Antibody Fv variants against a bacterial C-type lysozyme inhibitor domain

The target was a bacterial protein containing a C-type lysozyme inhibitor domain. The site spanned several strands, a short helix and nearby loops, mixing hydrophobic side chains with many acidic ones. Every structure here, and every gain, loss or lack of change, was estimated by computation rather than measured.

Target sequence: MSISMLTGMVIFASGTVAAKEAYDGKSNFICATQGVMACVDGAICSKGQARDFDMPDFMMVDFKGKVIRAFYDGDKEATSPIKYMESSGSQLILQGVENNHGWSLAVHRESGRMNVGVSGSEVSFSLFGACQVL

Starting Fv: VH: QVKLVQSGAEVKKPGASVKVSCKASGYTLTRYLIAWVRQAPGQGLEWIGEISLSSGYTNYAQKFQGRATMTADTSTSTVYMELSSLRSEDTAVYYCARRGRFLGDSFVWGQGTTVTVSS VL: DIQMTQSPSSLSASVGDRVTITCQASQDILLVLNWYQQKPGKAPKLLIYYAKILESGVPSRFSGSGSGTDYTFTISSLQPEDIATYYCQQMNRRPWTFGGGTKVEIK

Predicted starting complex, target first:
Amino acid sequence: MSISMLTGMVIFASGTVAAKEAYDGKSNFICATQGVMACVDGAICSKGQARDFDMPDFMMVDFKGKVIRAFYDGDKEATSPIKYMESSGSQLILQGVENNHGWSLAVHRESGRMNVGVSGSEVSFSLFGACQVL
Amino acid sequence: QVKLVQSGAEVKKPGASVKVSCKASGYTLTRYLIAWVRQAPGQGLEWIGEISLSSGYTNYAQKFQGRATMTADTSTSTVYMELSSLRSEDTAVYYCARRGRFLGDSFVWGQGTTVTVSS
Amino acid sequence: DIQMTQSPSSLSASVGDRVTITCQASQDILLVLNWYQQKPGKAPKLLIYYAKILESGVPSRFSGSGSGTDYTFTISSLQPEDIATYYCQQMNRRPWTFGGGTKVEIK
């Protein structure tokens, strides 16, 4: 594993031809976090980048391993099991639980845009970004 | 439940090095970051740096860059912090601390290791 | 580096008093701030994370507030067991800097 390979050459596919199931629940992909919204106590929210909230800069979906591999600022790597996958409609949806917080990752099948919601009883995060098939 | 147990007190002379250990017990902690923090007598807390137990990646405060070296032995769930070229102002209690994955969650501290540097 | 200015450096109060401690960051830290309690001879203990959220098992008399650069820690009714030094720490940007601490004593 090396976050430096992904960081040293960031290539996002511009202009996709009508995607033929690029996010089909079988092919691994990687997502980059471009922004984070954090909300505390249901009322106070802050906007920043992944490193501002110790959220991953990159998340790789490993379908064979059934995990999300998260890469944080400072080269910290972590995994979280995928507990649920839904591939209906225009989005691929993956869900799990980590450290007493629920997470839900949604990837638009055509555009590769993604959002992640991380839910706890007192703090929540929304991560926004885009994915690329590996 | 995770516990962090540190090595015993050290007395050193200026110019020597010290190596403090921090053993995580209560099961393998492959997803945690271990921080090192020190506290000089009668003073506040100062962050030295951190090491990823799973990857061994390190990050040091600029003040300690070049003098502090952190390593990990994943087979024993132990991290080490070595501070070289010791001076009297390095006299402090050195703590290791485990940082949880989501902000503020599961932040656990070791008991501290006293390092005394005297001529 | 983000500087954390904590005040006061010490205070004395009676049992039952409301105690207020402040931390000011040199830049916006986006609520990413912890409060710790440290008793003599002991390691620090996390009380509050993300500025406002109590750690599990922490009594409700402890609270945190603030945003941006200005943060406040409150003990609503000081108890004898609250004699300690209290520290804030920002975790927005490395290095994770601490405030200078506030020593709380009983009159």
């Amino acid at each position: 594993m090396s976050i430096s390979m992904l960081t040293g050459m960031v290539i996002f596919a511009s202009g996709t031809v009508a995607a033929k199931e690029a996010y089909d629940g079988k092919s691994n992909f990687i997502c980059a976090t471009q922004g984070v919204m954090a909300c505390v106590d249901g009322a106070i929210c802050s906007k920043g980048q992944a490193r501002d909230f110790d959220m991953p800069d990159f998340m790789m979906v490993d379908f064979k391993g059934k995990v999300i591999r998260a890469f944080y600022d400072g080269d910290k790597e972590a995994t979280s099991p995928i507990k649920y996958m839904e591939s209906s409609g225009s989005q691929l949806i993956l869900q799990g639980v980590e450290n007493n917080h629920g997470w839900s990752l949604a990837v638009h099948r055509e555009s590769g845009r993604m959002n992640v919601g991380v839910s706890g009883s007192e703090v929540s995060f929304s991560l926004f970004g885009a994915c690329q098939v590996l | 439940q995770v516990k962090l147990v540190q090595s015993g007190a050290e007395v050193k002379k200026p110019g020597a090095s010290v190596k403090v250990s921090c053993k995580a017990s209560g099961y393998t902690l492959t997803r945690y970051l271990i921080a090192w923090v020190r506290q000089a007598p009668g003073q506040g807390l100062e962050w030295i740096g951190e090491i990823s137990l799973s990857s061994g990646y390190t990050n040091y405060a600029q003040k300690f860059q070049g003098r502090a070296t952190m390593t990990a032995d994943t087979s024993t769930s132990t991290v080490y912090m070595e501070l070289s070229s010791l001076r009297s102002e390095d006299t402090a209690v050195y703590y290791c601390a485990r940082r949880g994955r989501f902000l503020g969650d599961s932040f656990v501290w070791g008991q501290g290791t006293t390092v005394t540097v005297s001529s | 580096d983000i500087q954390m200015t904590q005040s006061p450096s010490s205070l004395s109060a009676s049992v039952g008093d409301r105690v207020t401690i402040t931390c000011q960051a040199s830049q916006d830290i986006l609520l990413v701030l912890n409060w710790y309690q440290q008793k003599p001879g002991k390691a620090p203990k996390l009380l509050i994370y993300y500025a406002k959220i109590l750690e599990s098992g922490v009594p409700s008399r402890f609270s945190g507030s603030g945003s941006g650069t200005d943060y406040t820690f409150t003990i609503s009714s000081l108890q004898p067991e609250d004699i300690a030094t209290y520290y804030c720490q920002q975790m927005n940007r490395r290095p994770w800097t601490f405030g200078g601490g506030t020593k709380v004593e009983i009159k």

Binder residues are marked HC (heavy chain) or LC (light chain), and unmarked residues are the target's. Numbering runs sequentially along each chain. Each variant was made from and compared with the reference, the best design so far, which began as the starting Fv.

LC Tyr50Ile with LC Ile53Met gave a poorer predicted binder. In the reference, LC Tyr50 lay against Val40 and Phe53, and LC Ile53 against Val40, Glu122 and Val123. The variant could not be placed reliably, so its contacts were unknown. Isoleucine may have covered this hydrophobic patch less well than a broad ring.

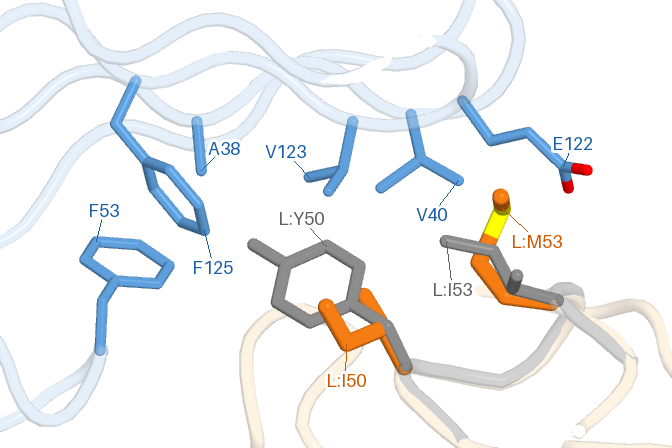
LC Tyr50Ile and LC Ile53Met overlaid on the reference pose near Val40, Phe53 and Val123, with old side chains gray, new ones orange and target residues blue. In every panel, a dashed line is a polar contact in that particular model; the text goes by what most predictions agree on, which may be fewer bonds.

HC Asp105Gly with LC Leu30His made the modelled interaction much stronger, and this became the reference. LC His30 kept the leucine's packing on Asp52 and Phe53 while adding hydrogen bonds to Ser46 and the Lys47 backbone, a plausible benefit of a polar ring. HC Gly105 gave up the aspartate's contact with Asn99, but also removed a negative charge near an acidic surface. Either mutation could have driven the gain.

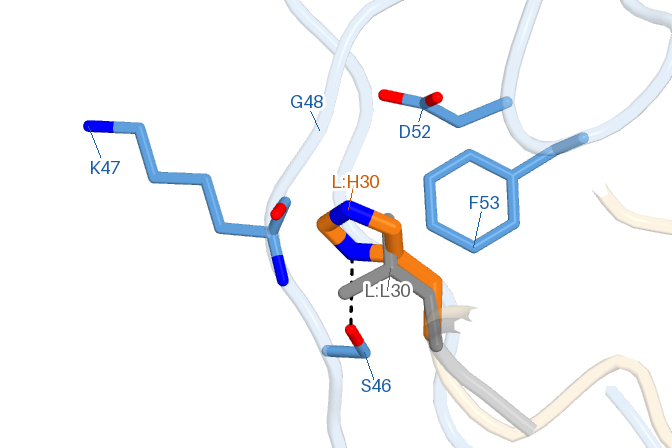
LC Leu30His beside Ser46, Lys47, Asp52 and Phe53.

With HC Gly105Ser and LC Arg93Tyr, the modelled interaction became much weaker. HC Gly105 had made no lasting contact, whereas LC Arg93 had formed a salt bridge with Asp52, despite lying near the like-charged Arg51. No dependable pose emerged, but a neutral tyrosine could not have kept that ion pair.

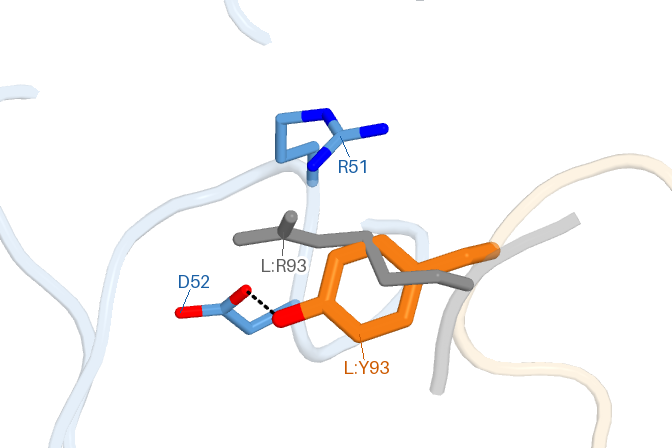
LC Arg93Tyr near Arg51 and Asp52.

HC Leu103Tyr plus LC Asn92Asp produced a far poorer predicted binder, with no trustworthy pose. HC Leu103 had rested on Phe125, where tyrosine may have been too bulky. LC Asn92 had hydrogen bonded to both the side chain and backbone of Asp52. Aspartate would have replaced its amide donor with a charge likely to repel that residue.

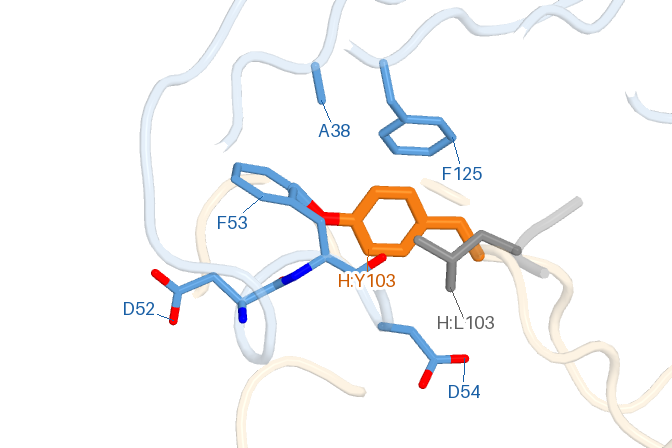
HC Leu103Tyr among Phe53, Asp54 and Phe125.

LC His30Asp and LC Val32Lys weakened the modelled interaction sharply. Both original residues had touched Phe53, and the histidine had also bonded to Ser46 and Lys47. The new arrangement was uncertain, but these mutations probably put an acid beside Asp52 and a charge against the Phe53 ring.

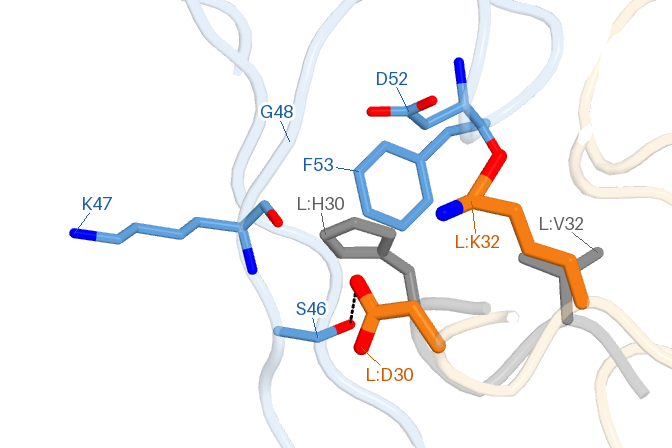
LC His30Asp and LC Val32Lys around Ser46, Asp52 and Phe53.

Pairing HC Arg101Lys with LC Tyr50Thr gave a much poorer predicted binder that could not be positioned with confidence. HC Arg101 had only grazed the target, including Asp54 and Tyr72, and lysine kept its charge. LC Tyr50 had by then covered Val40, Val123 and Phe125, so shrinking it to threonine seemed the likelier cause.

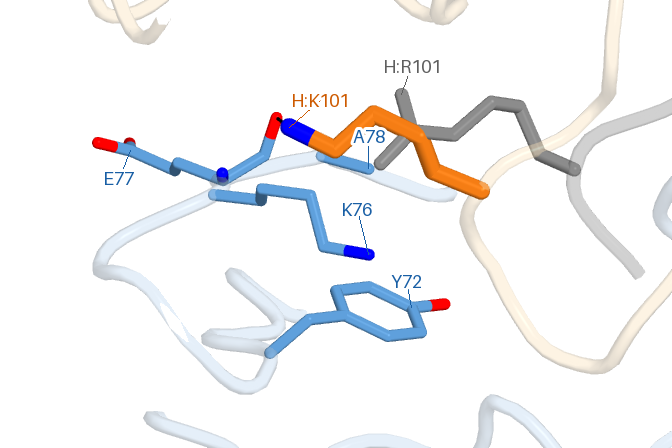
HC Arg101Lys near Tyr72, Lys76, Glu77 and Ala78.

LC His30Ser with LC Arg94Tyr left the modelled interaction far weaker and the pose unresolved. Serine could hydrogen bond, but was probably too short to reproduce the histidine's bonds and its packing on Asp52 and Phe53. The tyrosine removed the charge with which LC Arg94 had paired with Asp54, and any relief of repulsion from nearby Lys76 evidently did not compensate.

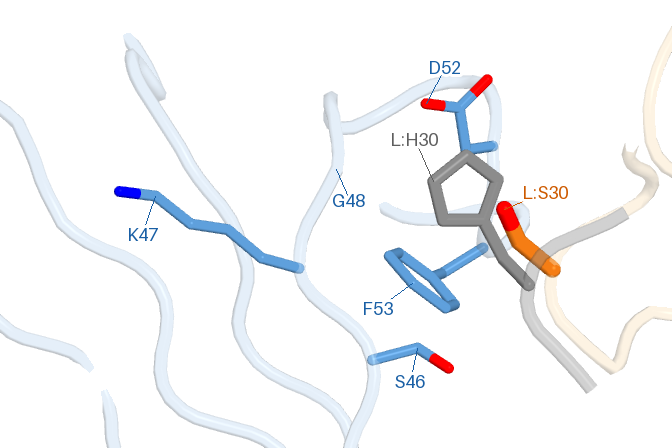
LC His30Ser beside Ser46, Lys47, Asp52 and Phe53.

The variant carrying LC Leu31Lys and LC Tyr49His was a much poorer predicted binder. LC Leu31 had sat against Ile44 and Ser46, while the framework residue LC Tyr49 had only brushed Glu122. Without a reliable pose, one possible explanation was that charged lysine made a poor partner for hydrophobic Ile44.

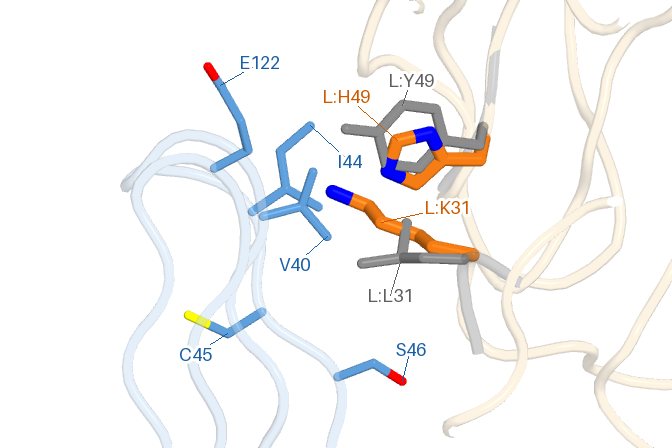
LC Leu31Lys and LC Tyr49His overlaid on the reference pose near Ile44, Ser46 and Glu122.

HC Ser55Arg together with HC Phe102Lys greatly weakened the modelled interaction. HC Ser55 had been at the fringe near Glu77, and HC Phe102 had packed against Glu98. No convincing pose was found. Adding positive charge near acidic residues was not enough, perhaps because the aromatic ring supplied a fit that lysine could not.

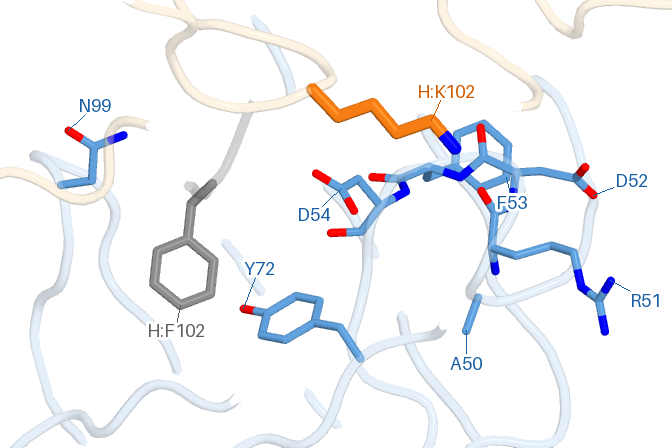
HC Phe102Lys overlaid on the reference pose near Phe53, Asp54, Tyr72 and Asn99.

HC Leu33Glu with LC His30Ile yielded a poorer predicted binder. HC Glu33, like the leucine, scarcely reached Lys76 and gained no salt bridge. LC Ile30 still packed on Asp52 and Phe53 and bonded to Ser46 through its own backbone, but the bond to Lys47 disappeared. LC Leu31 also came away from Ile44 and Ser46. These losses may have outweighed a shift of HC Phe102 from Glu98 onto Met55, His101 and Phe125.

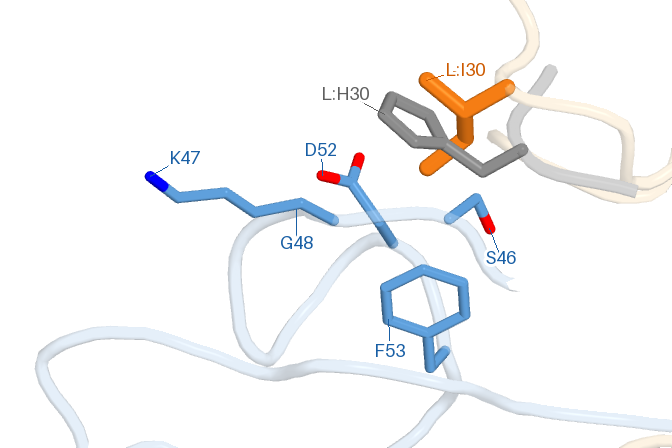
LC His30Ile beside Ser46, Lys47, Asp52 and Phe53.

LC Lys52Tyr and LC Ile53Ala strengthened the modelled interaction, and both were carried forward. LC Tyr52 kept the lysine's packing on Val40, Asp41 and Ile44 without its salt bridge to Asp41, suggesting that a ring suited this partly hydrophobic spot. The smaller LC Ala53 left Val40 but stayed against Glu122. Further away, HC Ser55 and HC Arg101 engaged Asp75, and the HC Arg101 backbone bonded to Asn99, so the gain may have been partly indirect.

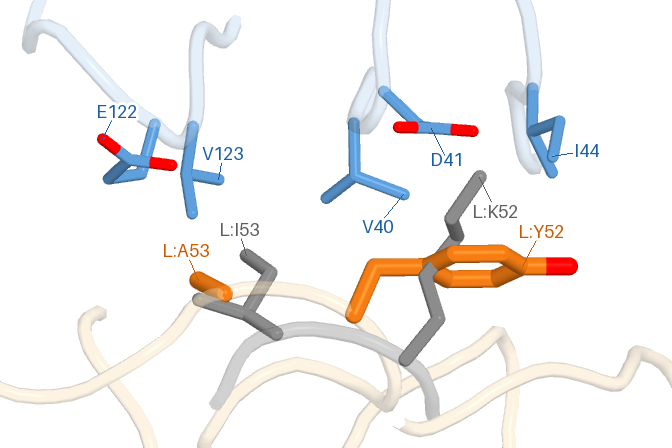
LC Lys52Tyr and LC Ile53Ala against Val40, Asp41, Ile44 and Glu122.

HC Tyr32Lys with LC Tyr50Arg made a far poorer predicted binder, lacking a credible pose. HC Tyr32 had been in only marginal contact with Asn99. Arginine in place of LC Tyr50 would have brought a charge onto Val40, Val123 and Phe125, which seemed the more costly change.

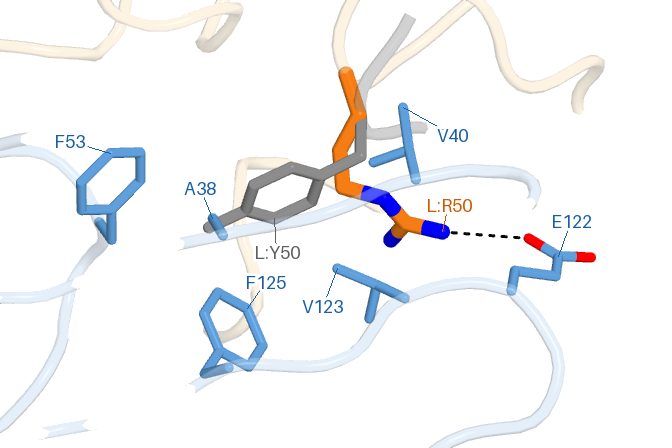
LC Tyr50Arg facing Val40, Phe53, Val123 and Phe125.

After HC Arg31Lys and LC Tyr52Lys, the modelled interaction was weaker. HC Lys31 preserved the salt bridge to Glu98, and LC Lys52 restored the one to Asp41 with the same packing partners. However, HC Arg101 lost its backbone bond to Asn99 and HC Phe102 left Met55. The local contacts did not explain the decline, though it was consistent with a preference for LC Tyr52.

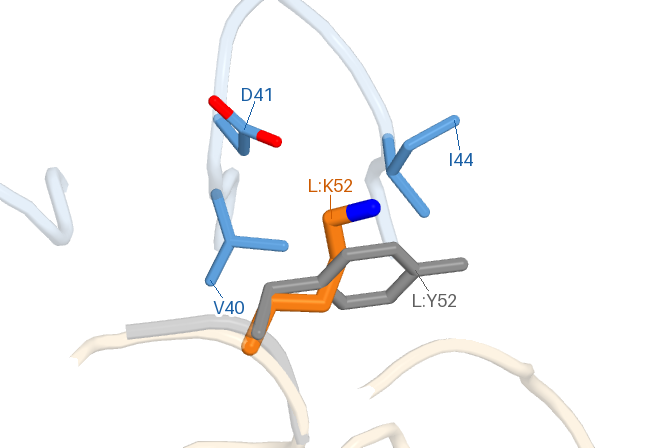
LC Tyr52Lys beside Val40, Asp41 and Ile44.

HC Ser55Asp with LC Trp96Phe gave a better predicted binder, which became the reference. HC Asp55 traded the serine's hydrogen bond to Asp75 for one to the Glu77 backbone, where a carboxylate could accept from the amide. HC Ser54 settled on Ala78 and HC Tyr57 moved from Asp75 to Lys76, while HC Arg101 lost its Asp75 salt bridge. Neither LC Trp96 nor LC Phe96 touched the target consistently, but an indirect contribution remained possible.

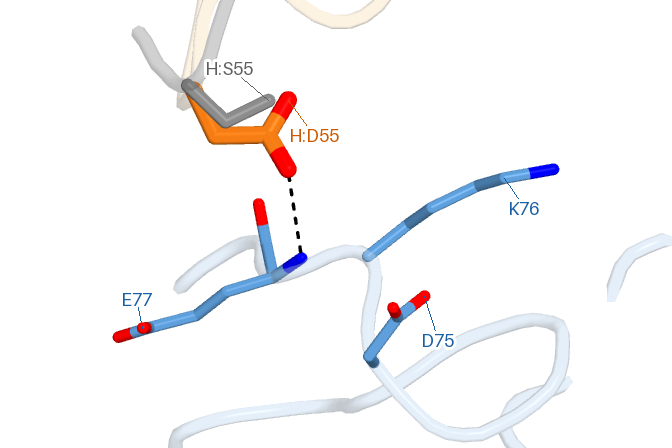
HC Ser55Asp near Asp75, Lys76 and Glu77.

HC Leu103Pro plus LC His30Phe weakened the modelled interaction. HC Pro103 lay on Val123 and Phe125, whereas the leucine had contacted Asp54. LC Phe30 packed on Lys47, Gly48, Asp52 and Phe53, but its nonpolar ring could not make the histidine's hydrogen bonds. HC Arg101 also lost its salt bridge to Asp54 and HC Phe102 left Phe125, possibly because proline reshaped their loop.

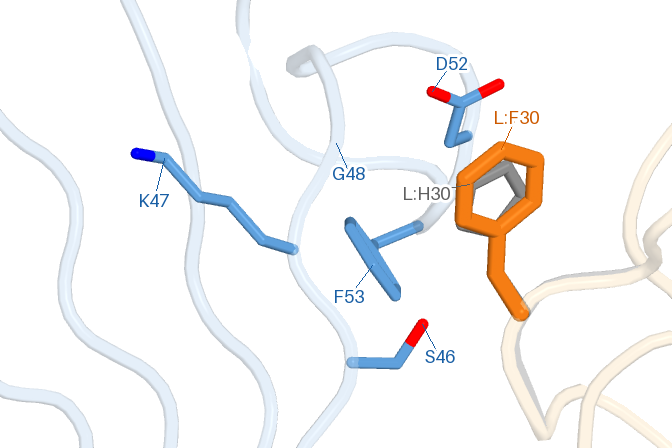
LC His30Phe among Ser46, Lys47, Gly48, Asp52 and Phe53.

The best design overall carried HC Ser55Asp, HC Asp105Gly, LC Leu30His, LC Lys52Tyr, LC Ile53Ala and LC Trp96Phe. It was a far better predicted binder than the starting Fv, with a confidently modelled interface.

Final Fv: VH: QVKLVQSGAEVKKPGASVKVSCKASGYTLTRYLIAWVRQAPGQGLEWIGEISLSDGYTNYAQKFQGRATMTADTSTSTVYMELSSLRSEDTAVYYCARRGRFLGGSFVWGQGTTVTVSS VL: DIQMTQSPSSLSASVGDRVTITCQASQDIHLVLNWYQQKPGKAPKLLIYYAYALESGVPSRFSGSGSGTDYTFTISSLQPEDIATYYCQQMNRRPFTFGGGTKVEIK

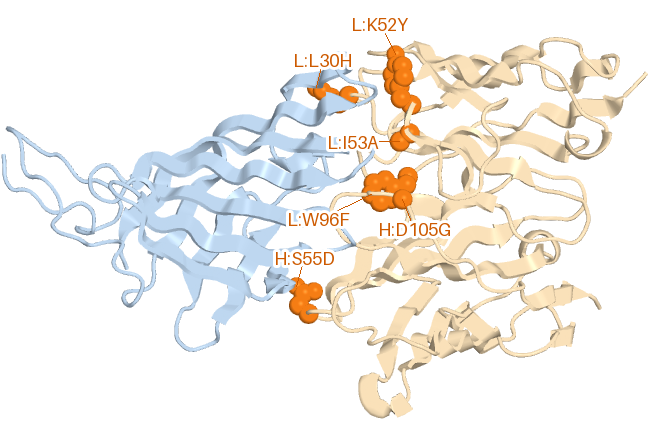
The final complex, with the target pale blue, the binder pale orange and side chains that differ from the start as orange spheres.

Because mutations always came in pairs, preferences at single positions remained inferences. The predictions favored aromatic and aliphatic cover for the hydrophobic surface: LC Tyr50 on Val40, Val123 and Phe125, LC Tyr52 and LC Leu31 around Ile44, LC Val32 on Phe53, and HC Phe102 among Met55, His101, Val118 and Phe125. They favored a polar ring at LC 30, able to pack on Phe53 while bonding to Ser46 and the Lys47 backbone.

The acidic residues were met by LC Asn92 and LC Arg93 at Asp52, by HC Arg99, HC Arg101 and LC Arg94 at Asp54, and by HC Arg31 at Glu98. The best design also had an acceptor at HC 55 for the Glu77 backbone, and small residues at HC 105 and LC 53. The predictions argued against replacing LC His30 or LC Tyr50, removing the arginines at LC 93 and LC 94, placing acids beside Asp52, and putting lysine or arginine where nonpolar side chains met the hydrophobic surface.